The target is the N-terminal SAM-like domain of a phage integrase from Pseudomonas. The site is a mostly helical face, where nonpolar side chains lie among charged ones, bordered by loops.

Target sequence: MSDSLQEIAGYVAEKYLVDVAPTKKPATQKDNVREMKNLMAFFDDPPAPLETIQPLHVRQYLTWCKAAPVRANREKALLSAIWNFARDIGCTALANPCV

The starting design is an 83-residue minibinder: GPGGGALSRRLRRAIQALLAHQYAEMRRERGRLPQDRRVERLLRRIEALLARPPSDAVLDEFDRLVDEAWDVLDEIAEEQEAA

Predicted starting complex, target first:
């Protein structure tokens, strides 16, 4: 069952919202919910392994969101945070594509 | 994404769990204070939203009610300290 060795973006997003977001200020929790919905509409539709998310794809996301650049940059920051979290919990060893 | 089906089941569950966490925190604080009808009405309305799909409208209403409920809880806590 080698397919269980790769975690998908949606799984990590789920774990972040359950384990990390509750530790943030209420305003941040509100932002994270909406930001995560936007991120996953791009990166987890269809579901995709974390390894498919490269710096090129982060640039593509920002282009896709060009009508809302401030929001898009906050969402990139959230993606960076969930990546570091994924490394902390062992879901990936790959470099953060947002750096 | 597509209309009403854009939110994955996984993400919906996680969002609902986070909202439930916020509700649980309010209930814990409520339990440390005198009973108050305003708080009870607000908590019932907040609880009702937890079962609904977390559309932007549901999230907006949840956030408004949560802010109001904390304001009332703060008032009760201040009144208790002044007594």
């Amino acid at each position: 069952m080698s397919d269980s060795l790769q975690e998908i973006a949606g799984y990590v997003a789920e774990k972040y919202l359950v384990d990390v977001a509750p530790t943030k200020k209420p305003a941040t929790q509100k932002d994270n919910v909406r930001e995560m919905k936007n991120l996953m509409a791009f990166f987890d539709d269809p579901p995709a392994p974390l390894e498919t998310i490269q710096p090129l794809h982060v640039r593509q996301y920002l282009t896709w969101c060009k009508a809302a650049p401030v929001r898009a940059n906050r969402e990139k920051a959230l993606l960076s945070a969930i990546w570091n979290f994924a490394r902390d919990i062992g879901c990936t060893a790959l470099a953060n594509p947002c750096v | 994404g597509p209309g009403g089906g854009a939110l994955s089941r996984r993400l919906r569950r996680a969002i609902q769990a986070l909202l439930a966490h916020q509700y649980a925190e309010m209930r814990r604080e409520r339990g440390r204070l005198p009973q108050d009808r305003r708080v009870e009405r607000l908590l019932r309305r907040i609880e009702a939203l937890l079962a609904r799909p977390p559309s932007d409208a549901v999230l907006d209403e949840f956030d408004r009610l949560v802010d109001e409920a904390w304001d009332v809880l703060d008032e009760i806590a201040e009144e208790q300290e002044a007594a």

Its first helix lies across the target's Glu14, Leu17, Pro22, Val33 and Met40, while aspartates on its third helix pair with the target's Lys30, Arg34 and Lys37. All structures here are predictions, and every change in binding is a computational model's judgment of them, not a measurement. Each step is made on, and compared with, the best design so far, which we call the template.

## Step 1: L33S

The binder's Leu33 sits in a loop and makes no steady contact with the target. Swapping it for serine is predicted to stabilize the complex, so Ser33 enters the template.

The serine makes no steady contact either, but the pose shifts. The backbone of the binder's Gly1 and Gly5 now hydrogen-bonds to the target's Asp45 and Asp44, respectively, while salt bridges from the binder's Asp56 and Asp60 are lost. Any benefit seems to be indirect.

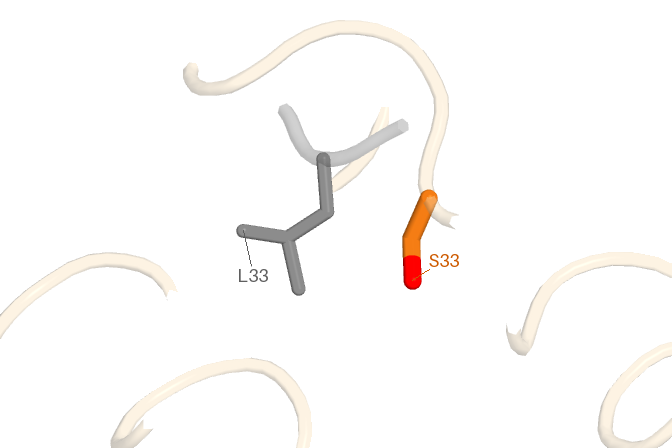
L33S with the old binder laid onto the new pose, old side chain gray and new orange; target residues, blue in these close-ups, are too distant to appear. Here and below, any dashes link polar atoms that lie close in one sampled model; only those that persist from model to model count as bonds in the text.

## Step 2: L59F

In the current pose, Leu59 on the binder's third helix has no steady target partner. With phenylalanine there, predicted affinity is lower.

The ring finds no partner of its own. The binder's Leu7 and Leu11 gain some packing, but the new N-terminal hydrogen bonds to the target's Asp44 and Asp45 disappear, which may be the cost.

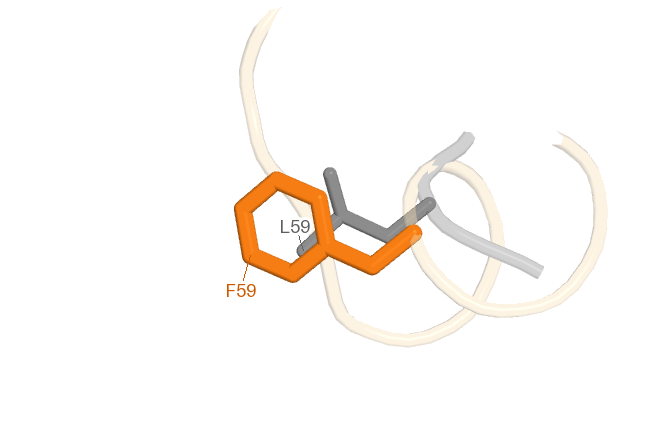
L59F, with no target residue near enough to draw.

## Step 3: L18V and A77Q

Leu18, on the binder's first helix, packs against the target's Ala21, Pro22 and Gln29; Ala77, on the third, has no steady contact. The double swap ranks higher, and both changes are carried forward.

The shorter Val18 rests on the target's Leu17 and Val33, and Gln77 reaches its Pro26. The binder's Trp70 also gains the target's Val33, and Asp74 replaces Asp71 as the partner of target Lys30. Better nonpolar packing is a plausible reason, but neither swap can be credited alone.

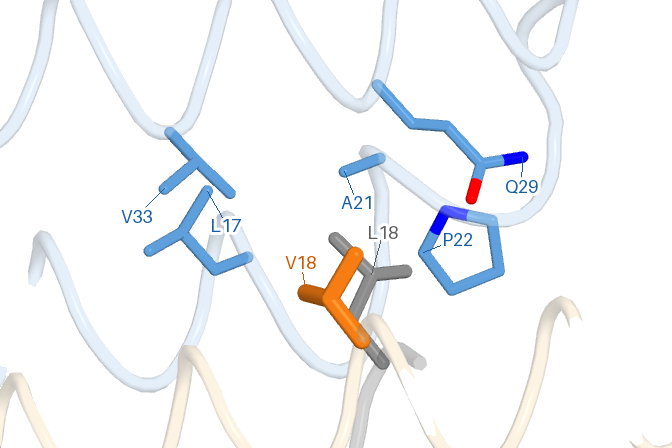
L18V with target Leu17, Ala21, Pro22, Gln29 and Val33.

## Step 4: D63H

Asp63, on the binder's third helix, forms a salt bridge with the target's Lys37. Histidine in its place is predicted to destabilize the complex greatly.

His63 still hydrogen-bonds to the lysine and packs against it, though the binder's Leu11 loses touch with that residue. A mostly neutral ring is probably a poor substitute for a carboxylate beside this positive charge.

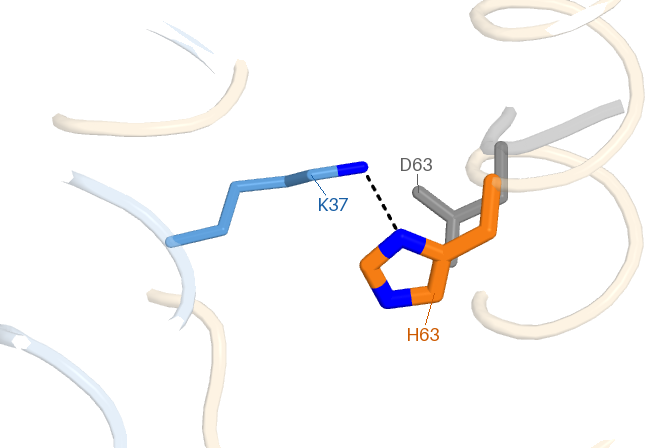
D63H with target Lys37.

## Step 5: A6E and Q22I

Ala6, in the binder's N-terminal loop, lies against the target's Lys37 and Ala41. Gln22, on the first helix, packs on the target's Pro26 and hydrogen-bonds to its Gln29. Changing both leaves a design that is far less likely to bind, by the model.

The pose shifts, Glu6 ends up by the target's Pro47, and Ile22 has no steady contact. The binder's Leu11, Ala14 and Ile15 each lose packing too. Isoleucine cannot supply the side-chain hydrogen bond, and glutamate brings charge near an acidic target loop, so either could be responsible.

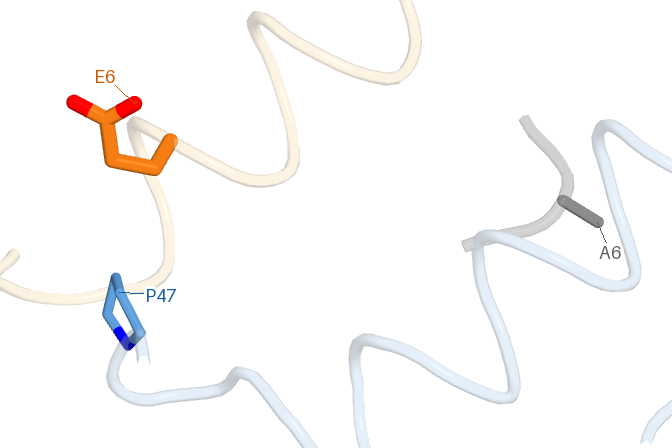
A6E with target Pro47, the old binder laid onto the new pose.

## Step 6: R10K

The binder's Arg10, on the first helix, packs along the target's Gly10, Tyr11 and Glu14 and forms a salt bridge with the glutamate. Lysine is expected to reduce affinity.

Lys10 keeps only the packing on Glu14. The charge is the same, so arginine's reach and broad, flat guanidinium group appear to matter here.

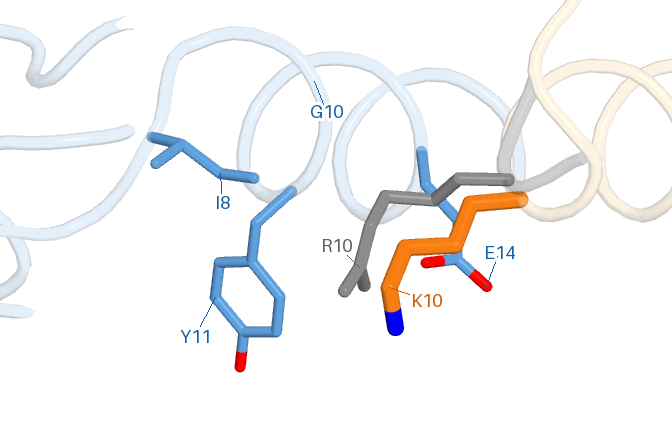
R10K with target Ile8, Gly10, Tyr11 and Glu14.

## Step 7: Q22F

This swap puts an aromatic ring in place of the binder's Gln22, which touches the target's Pro26 and hydrogen-bonds to its Gln29. The design ranks far lower.

The model cannot settle on a reliable pose, so there are no new contacts to interpret. Losing the polar amide, adding bulk, or both could be the trouble.

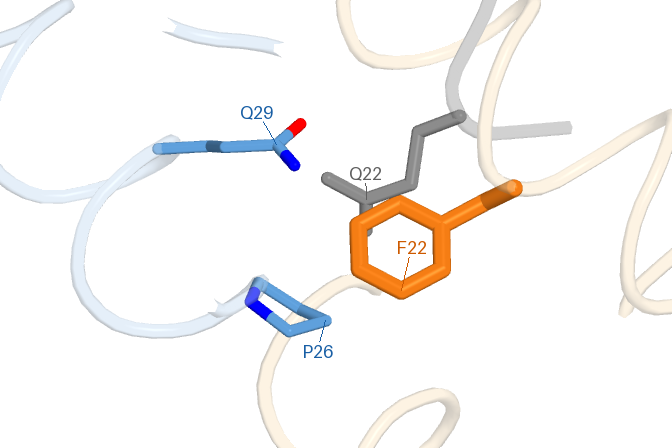
Q22F with target Pro26 and Gln29.

## Step 8: W70Y

Trp70, on the binder's third helix, covers the target's Lys30 and Val33. Predicted affinity falls when it becomes tyrosine.

Tyr70 touches the same residues, but the hydrogen bond between binder Gln22 and target Gln29 is lost. The larger indole may fill this space better and help keep that neighboring pair aligned.

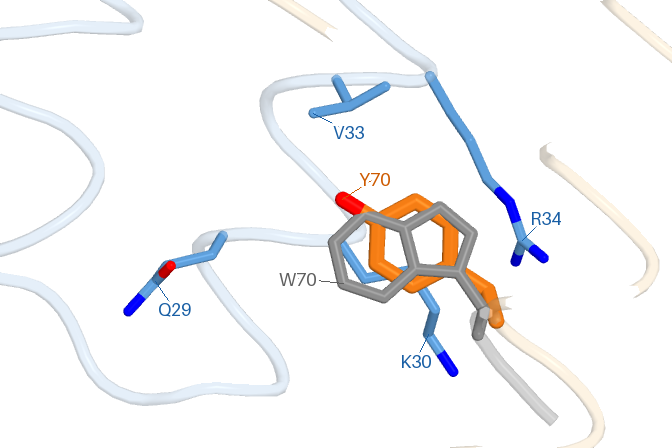
W70Y with target Gln29, Lys30, Val33 and Arg34.

## Step 9: Q22D

Here the binder's Gln22, partner of the target's Pro26 and Gln29, becomes a shorter, charged aspartate. The model judges this design less likely to bind.

Asp22 retains a hydrogen bond to Gln29 but no longer packs on Pro26. Taken with the phenylalanine result, this suggests that glutamine suits the spot by offering both length and a neutral polar tip.

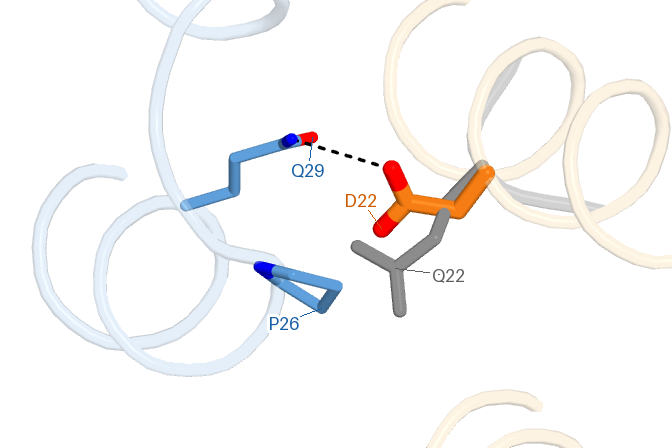
Q22D with target Pro26 and Gln29.

## Step 10: L11F and A17K

Both positions lie on the binder's first helix, where Leu11 packs against the target's Met36, Lys37 and Met40, and Ala17 grazes the target's Val18. Together the swaps are predicted to destabilize the complex.

Phe11 keeps leucine's partners and adds the target's Leu17, and Lys17 packs on the target's Val18. Meanwhile, binder Arg10 loses target Gly10 and binder Ile15 loses target Lys37. The added bulk may displace these neighbors, though we cannot say which swap does it.

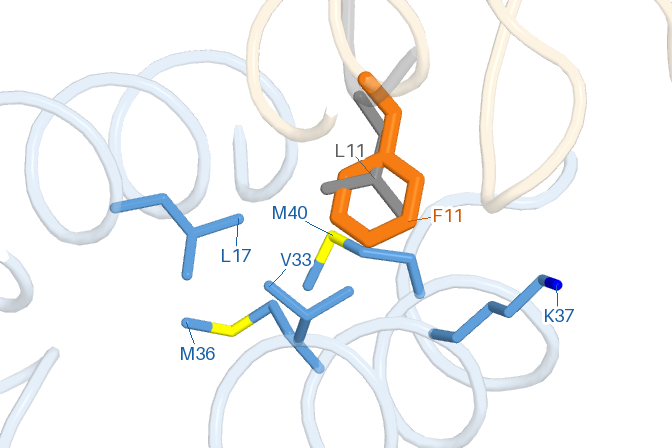
L11F with target Leu17, Val33, Met36, Lys37 and Met40.

## Step 11: L7A

Leu7, in the binder's N-terminal loop, leans on the target's Lys37. Trimming it to alanine gives a design that ranks lower.

Ala7 has no steady contact. Lysine's long hydrocarbon stem is a useful packing surface, and a methyl group is probably too short to reach it.

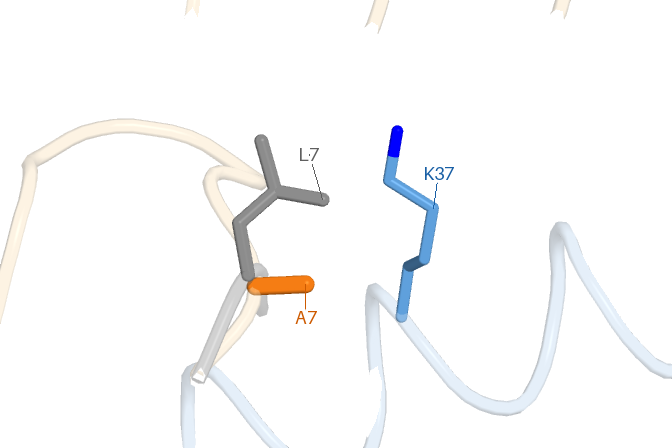
L7A with target Lys37.

## Step 12: A14L

The binder's Ala14, on the first helix, sits against the target's Glu14 and Leu17. With leucine there, predicted affinity is much lower.

Leu14 keeps both partners and adds the target's Val18, but the pose shifts. The binder's Arg10 comes off the target's Gly10 and Tyr11, and its Leu11 leaves target Met40. The helices likely meet too closely here for a large side chain, and new contacts on the binder's third helix do not compensate.

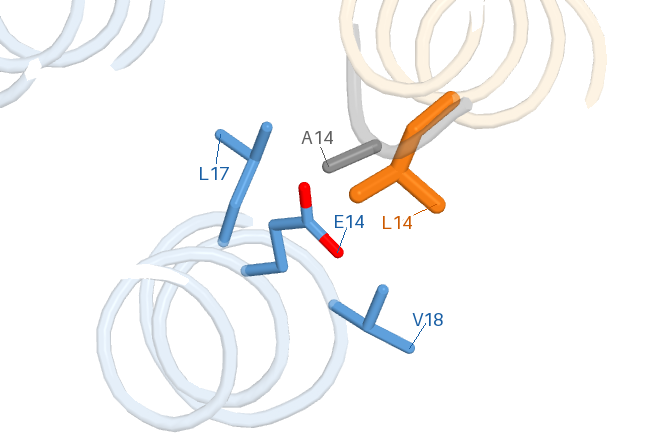
A14L with target Glu14, Leu17 and Val18.

## Step 13: G5D

Gly5, in the binder's N-terminal loop, lies lightly against the target's Met40, Ala41, Asp44 and Asp45. Aspartate at this position is expected to reduce affinity sharply.

Asp5 makes no steady contact. Having no side chain may be what lets glycine bring its backbone close to the target's loop, and a carboxylate could also be repelled by the aspartates there.

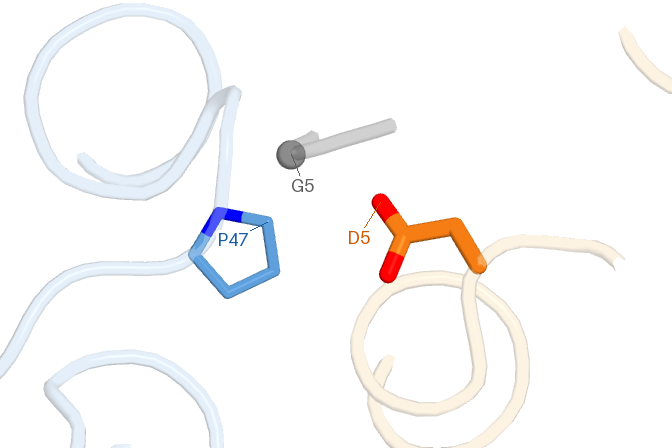
G5D with target Pro47, the old binder laid onto the new pose.

## Step 14: I15A and W70Y

Ile15, on the binder's first helix, packs on the target's Val33 and Lys37, while Trp70 covers its Lys30 and Val33. This combination ranks far lower than the template.

The pose shifts, and Ala15 keeps only Val33. Tyr70 leaves that valine, packing on the target's Pro26, Gln29 and Lys30 and hydrogen-bonding to Gln29. The binder's Val18 loses Val33 as well. Since W70Y alone costs less, shrinking Ile15 probably adds to the damage by uncovering this nonpolar patch.

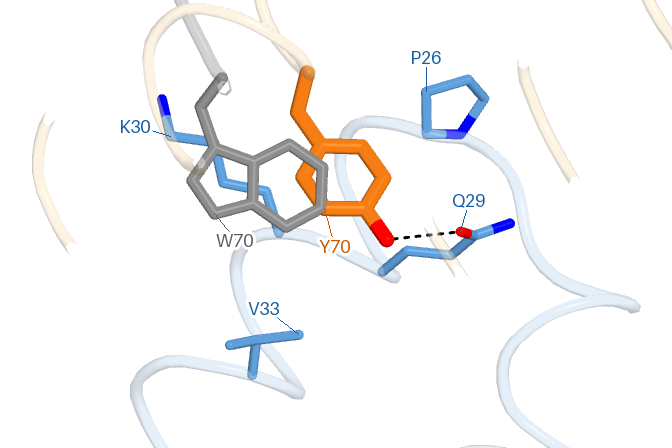
W70Y with target Pro26, Gln29, Lys30 and Val33.

## Step 15: A6L

The binder's Ala6, which rests on the target's Lys37 and Ala41, now becomes leucine. The change is predicted to destabilize the complex.

Leu6 loses both partners and only brushes the target's Asp45. Alanine seems to fit a shallow spot that a longer side chain cannot occupy.

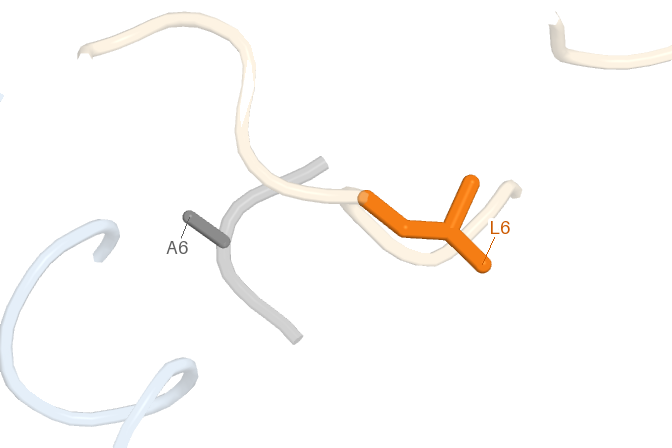
A6L, the old binder laid onto the new pose, with no target residue close enough to show.

## Step 16: G5M and R10F

The binder's Gly5 skims the target around Met40 and Asp44, and its Arg10 packs on the target's Gly10 and Tyr11 while pairing with Glu14. With both replaced, binding is much less likely, by the model.

Met5 makes only glancing contact with the target's Lys37. Phe10 packs on the target's Leu5, Tyr11 and Glu14 but cannot form a salt bridge. Single swaps at each position have already ranked lower, so both may contribute.

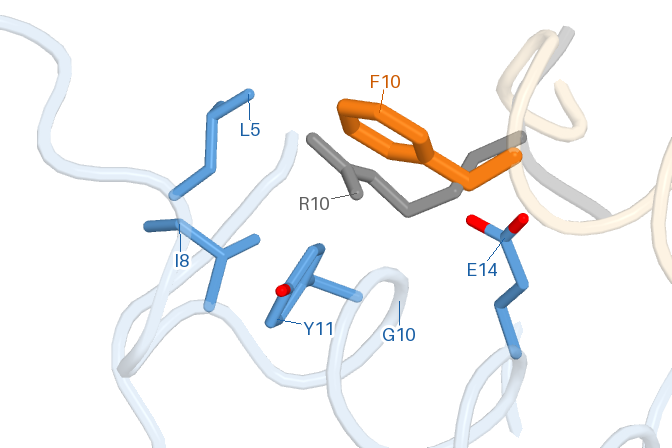
R10F with target Leu5, Ile8, Gly10, Tyr11 and Glu14.

## Step 17: D74I

Asp74, on the binder's third helix, forms a salt bridge with the target's Lys30. Isoleucine here is expected to enhance affinity, and it joins the template.

Ile74 packs on the target's Pro26 and Ala27. Lys30 still has company, with the binder's Asp67 packing against it and Asp71 providing a salt bridge. The binder's Val18 and Gln22 gain packing on target Gln29, although Val18 and Ile15 each give up a contact. Covering a nonpolar patch seems worth more than a salt bridge that a neighbor can supply.

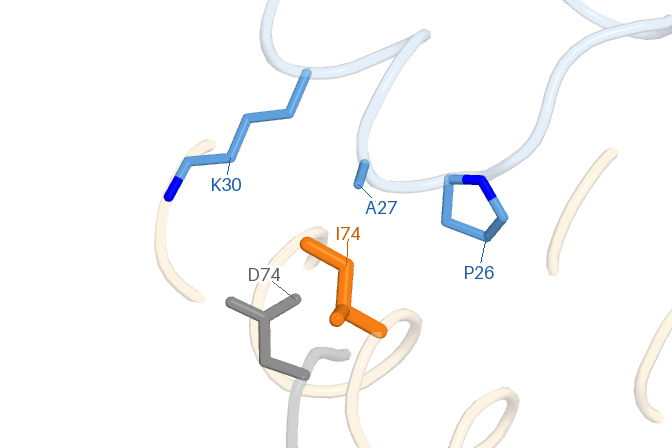
D74I with target Pro26, Ala27 and Lys30.

## Step 18: A6G and W70E

The binder's Ala6 touches the target's Lys37 and Ala41. Its Trp70 now spans the target's Pro26, Gln29, Lys30 and Val33, with hydrogen bonds to Gln29 and the Pro26 backbone. The two swaps together lower predicted affinity.

Gly6 only grazes the target's Met40 and Ala41, and Glu70 keeps just the packing on Lys30, without a salt bridge. The binder's Val18 and His21 pick up the target's Pro22, apparently too little to offset the lost packing. The share of each swap is unknown.

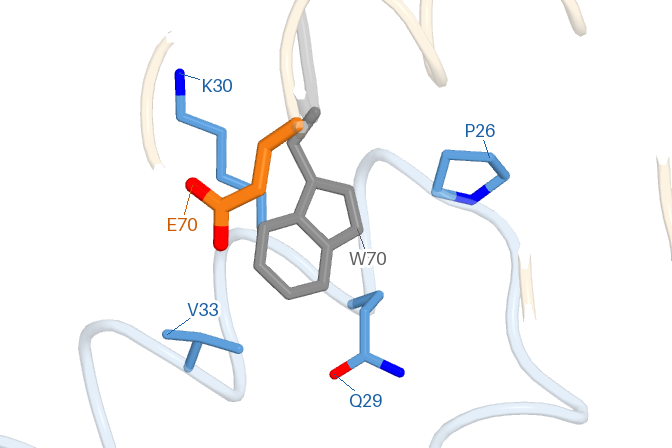
W70E with target Pro26, Gln29, Lys30 and Val33.

## Step 19: R13L and I74V

Arg13, on the binder's first helix, has no steady target contact, while Ile74 lies on the target's Pro26 and Ala27. Predicted affinity is essentially unchanged by the pair, and the template stays as it is.

Leu13 is also out of contact, and Val74 keeps both partners. Unless the effects cancel, either branched side chain appears adequate at position 74.

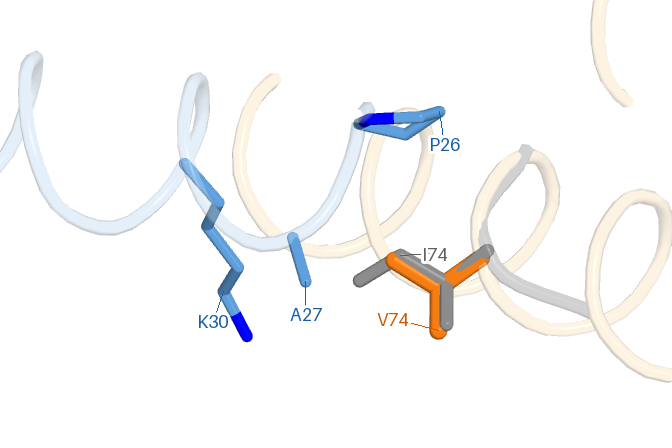
I74V with target Pro26, Ala27 and Lys30.

## What this target wants

The best design comes from step 17 and carries L18V, L33S, D74I and A77Q. It ranks far higher than the start, and the model is confident in its interface.

Final sequence: GPGGGALSRRLRRAIQAVLAHQYAEMRRERGRSPQDRRVERLLRRIEALLARPPSDAVLDEFDRLVDEAWDVLIEIQEEQEAA

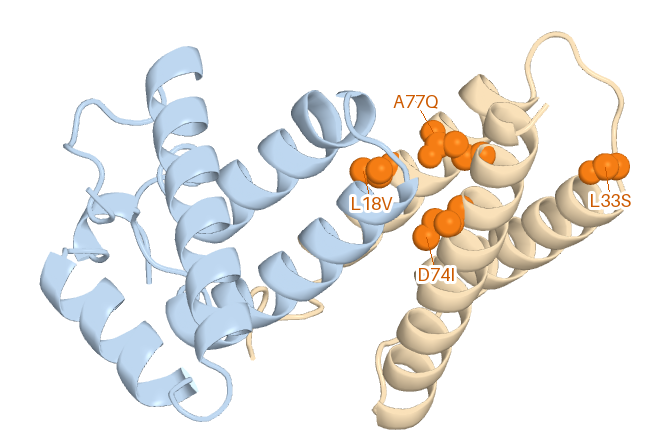
The whole final complex, target pale blue and binder pale orange, with side chains that differ from the start as orange spheres.

In the binder's N-terminal loop, the predictions favor Gly5, whose backbone hydrogen-bonds to the target's Asp44, followed by a small Ala6 and a Leu7 long enough to reach target Lys37. On the first helix, they favor Arg10 against the target's Glu14, a small Ala14 where the helices meet, and Gln22 between the target's Pro26 and Gln29. The binder's aliphatic Leu11, Ile15 and Val18 cover the surface around the target's Leu17, Val33 and Met40, though they were only changed in paired swaps.

On the third helix, the model prefers an acidic Asp63 for the target's Lys37, the large Trp70 over its Pro26 to Val33 stretch, and a branched nonpolar residue at 74 on its Pro26 and Ala27. The binder's Gln77 also touches that proline, and Asp71 pairs with target Lys30.

The predictions argue against adding bulk at binder positions 5, 6 and 14, shortening the side chains at 7, 22 and 70, and giving up the salt bridges at 10 and 63. Extra contacts offer little in these models when they push established ones aside, and even a residue that does not touch the target can change the predicted pose.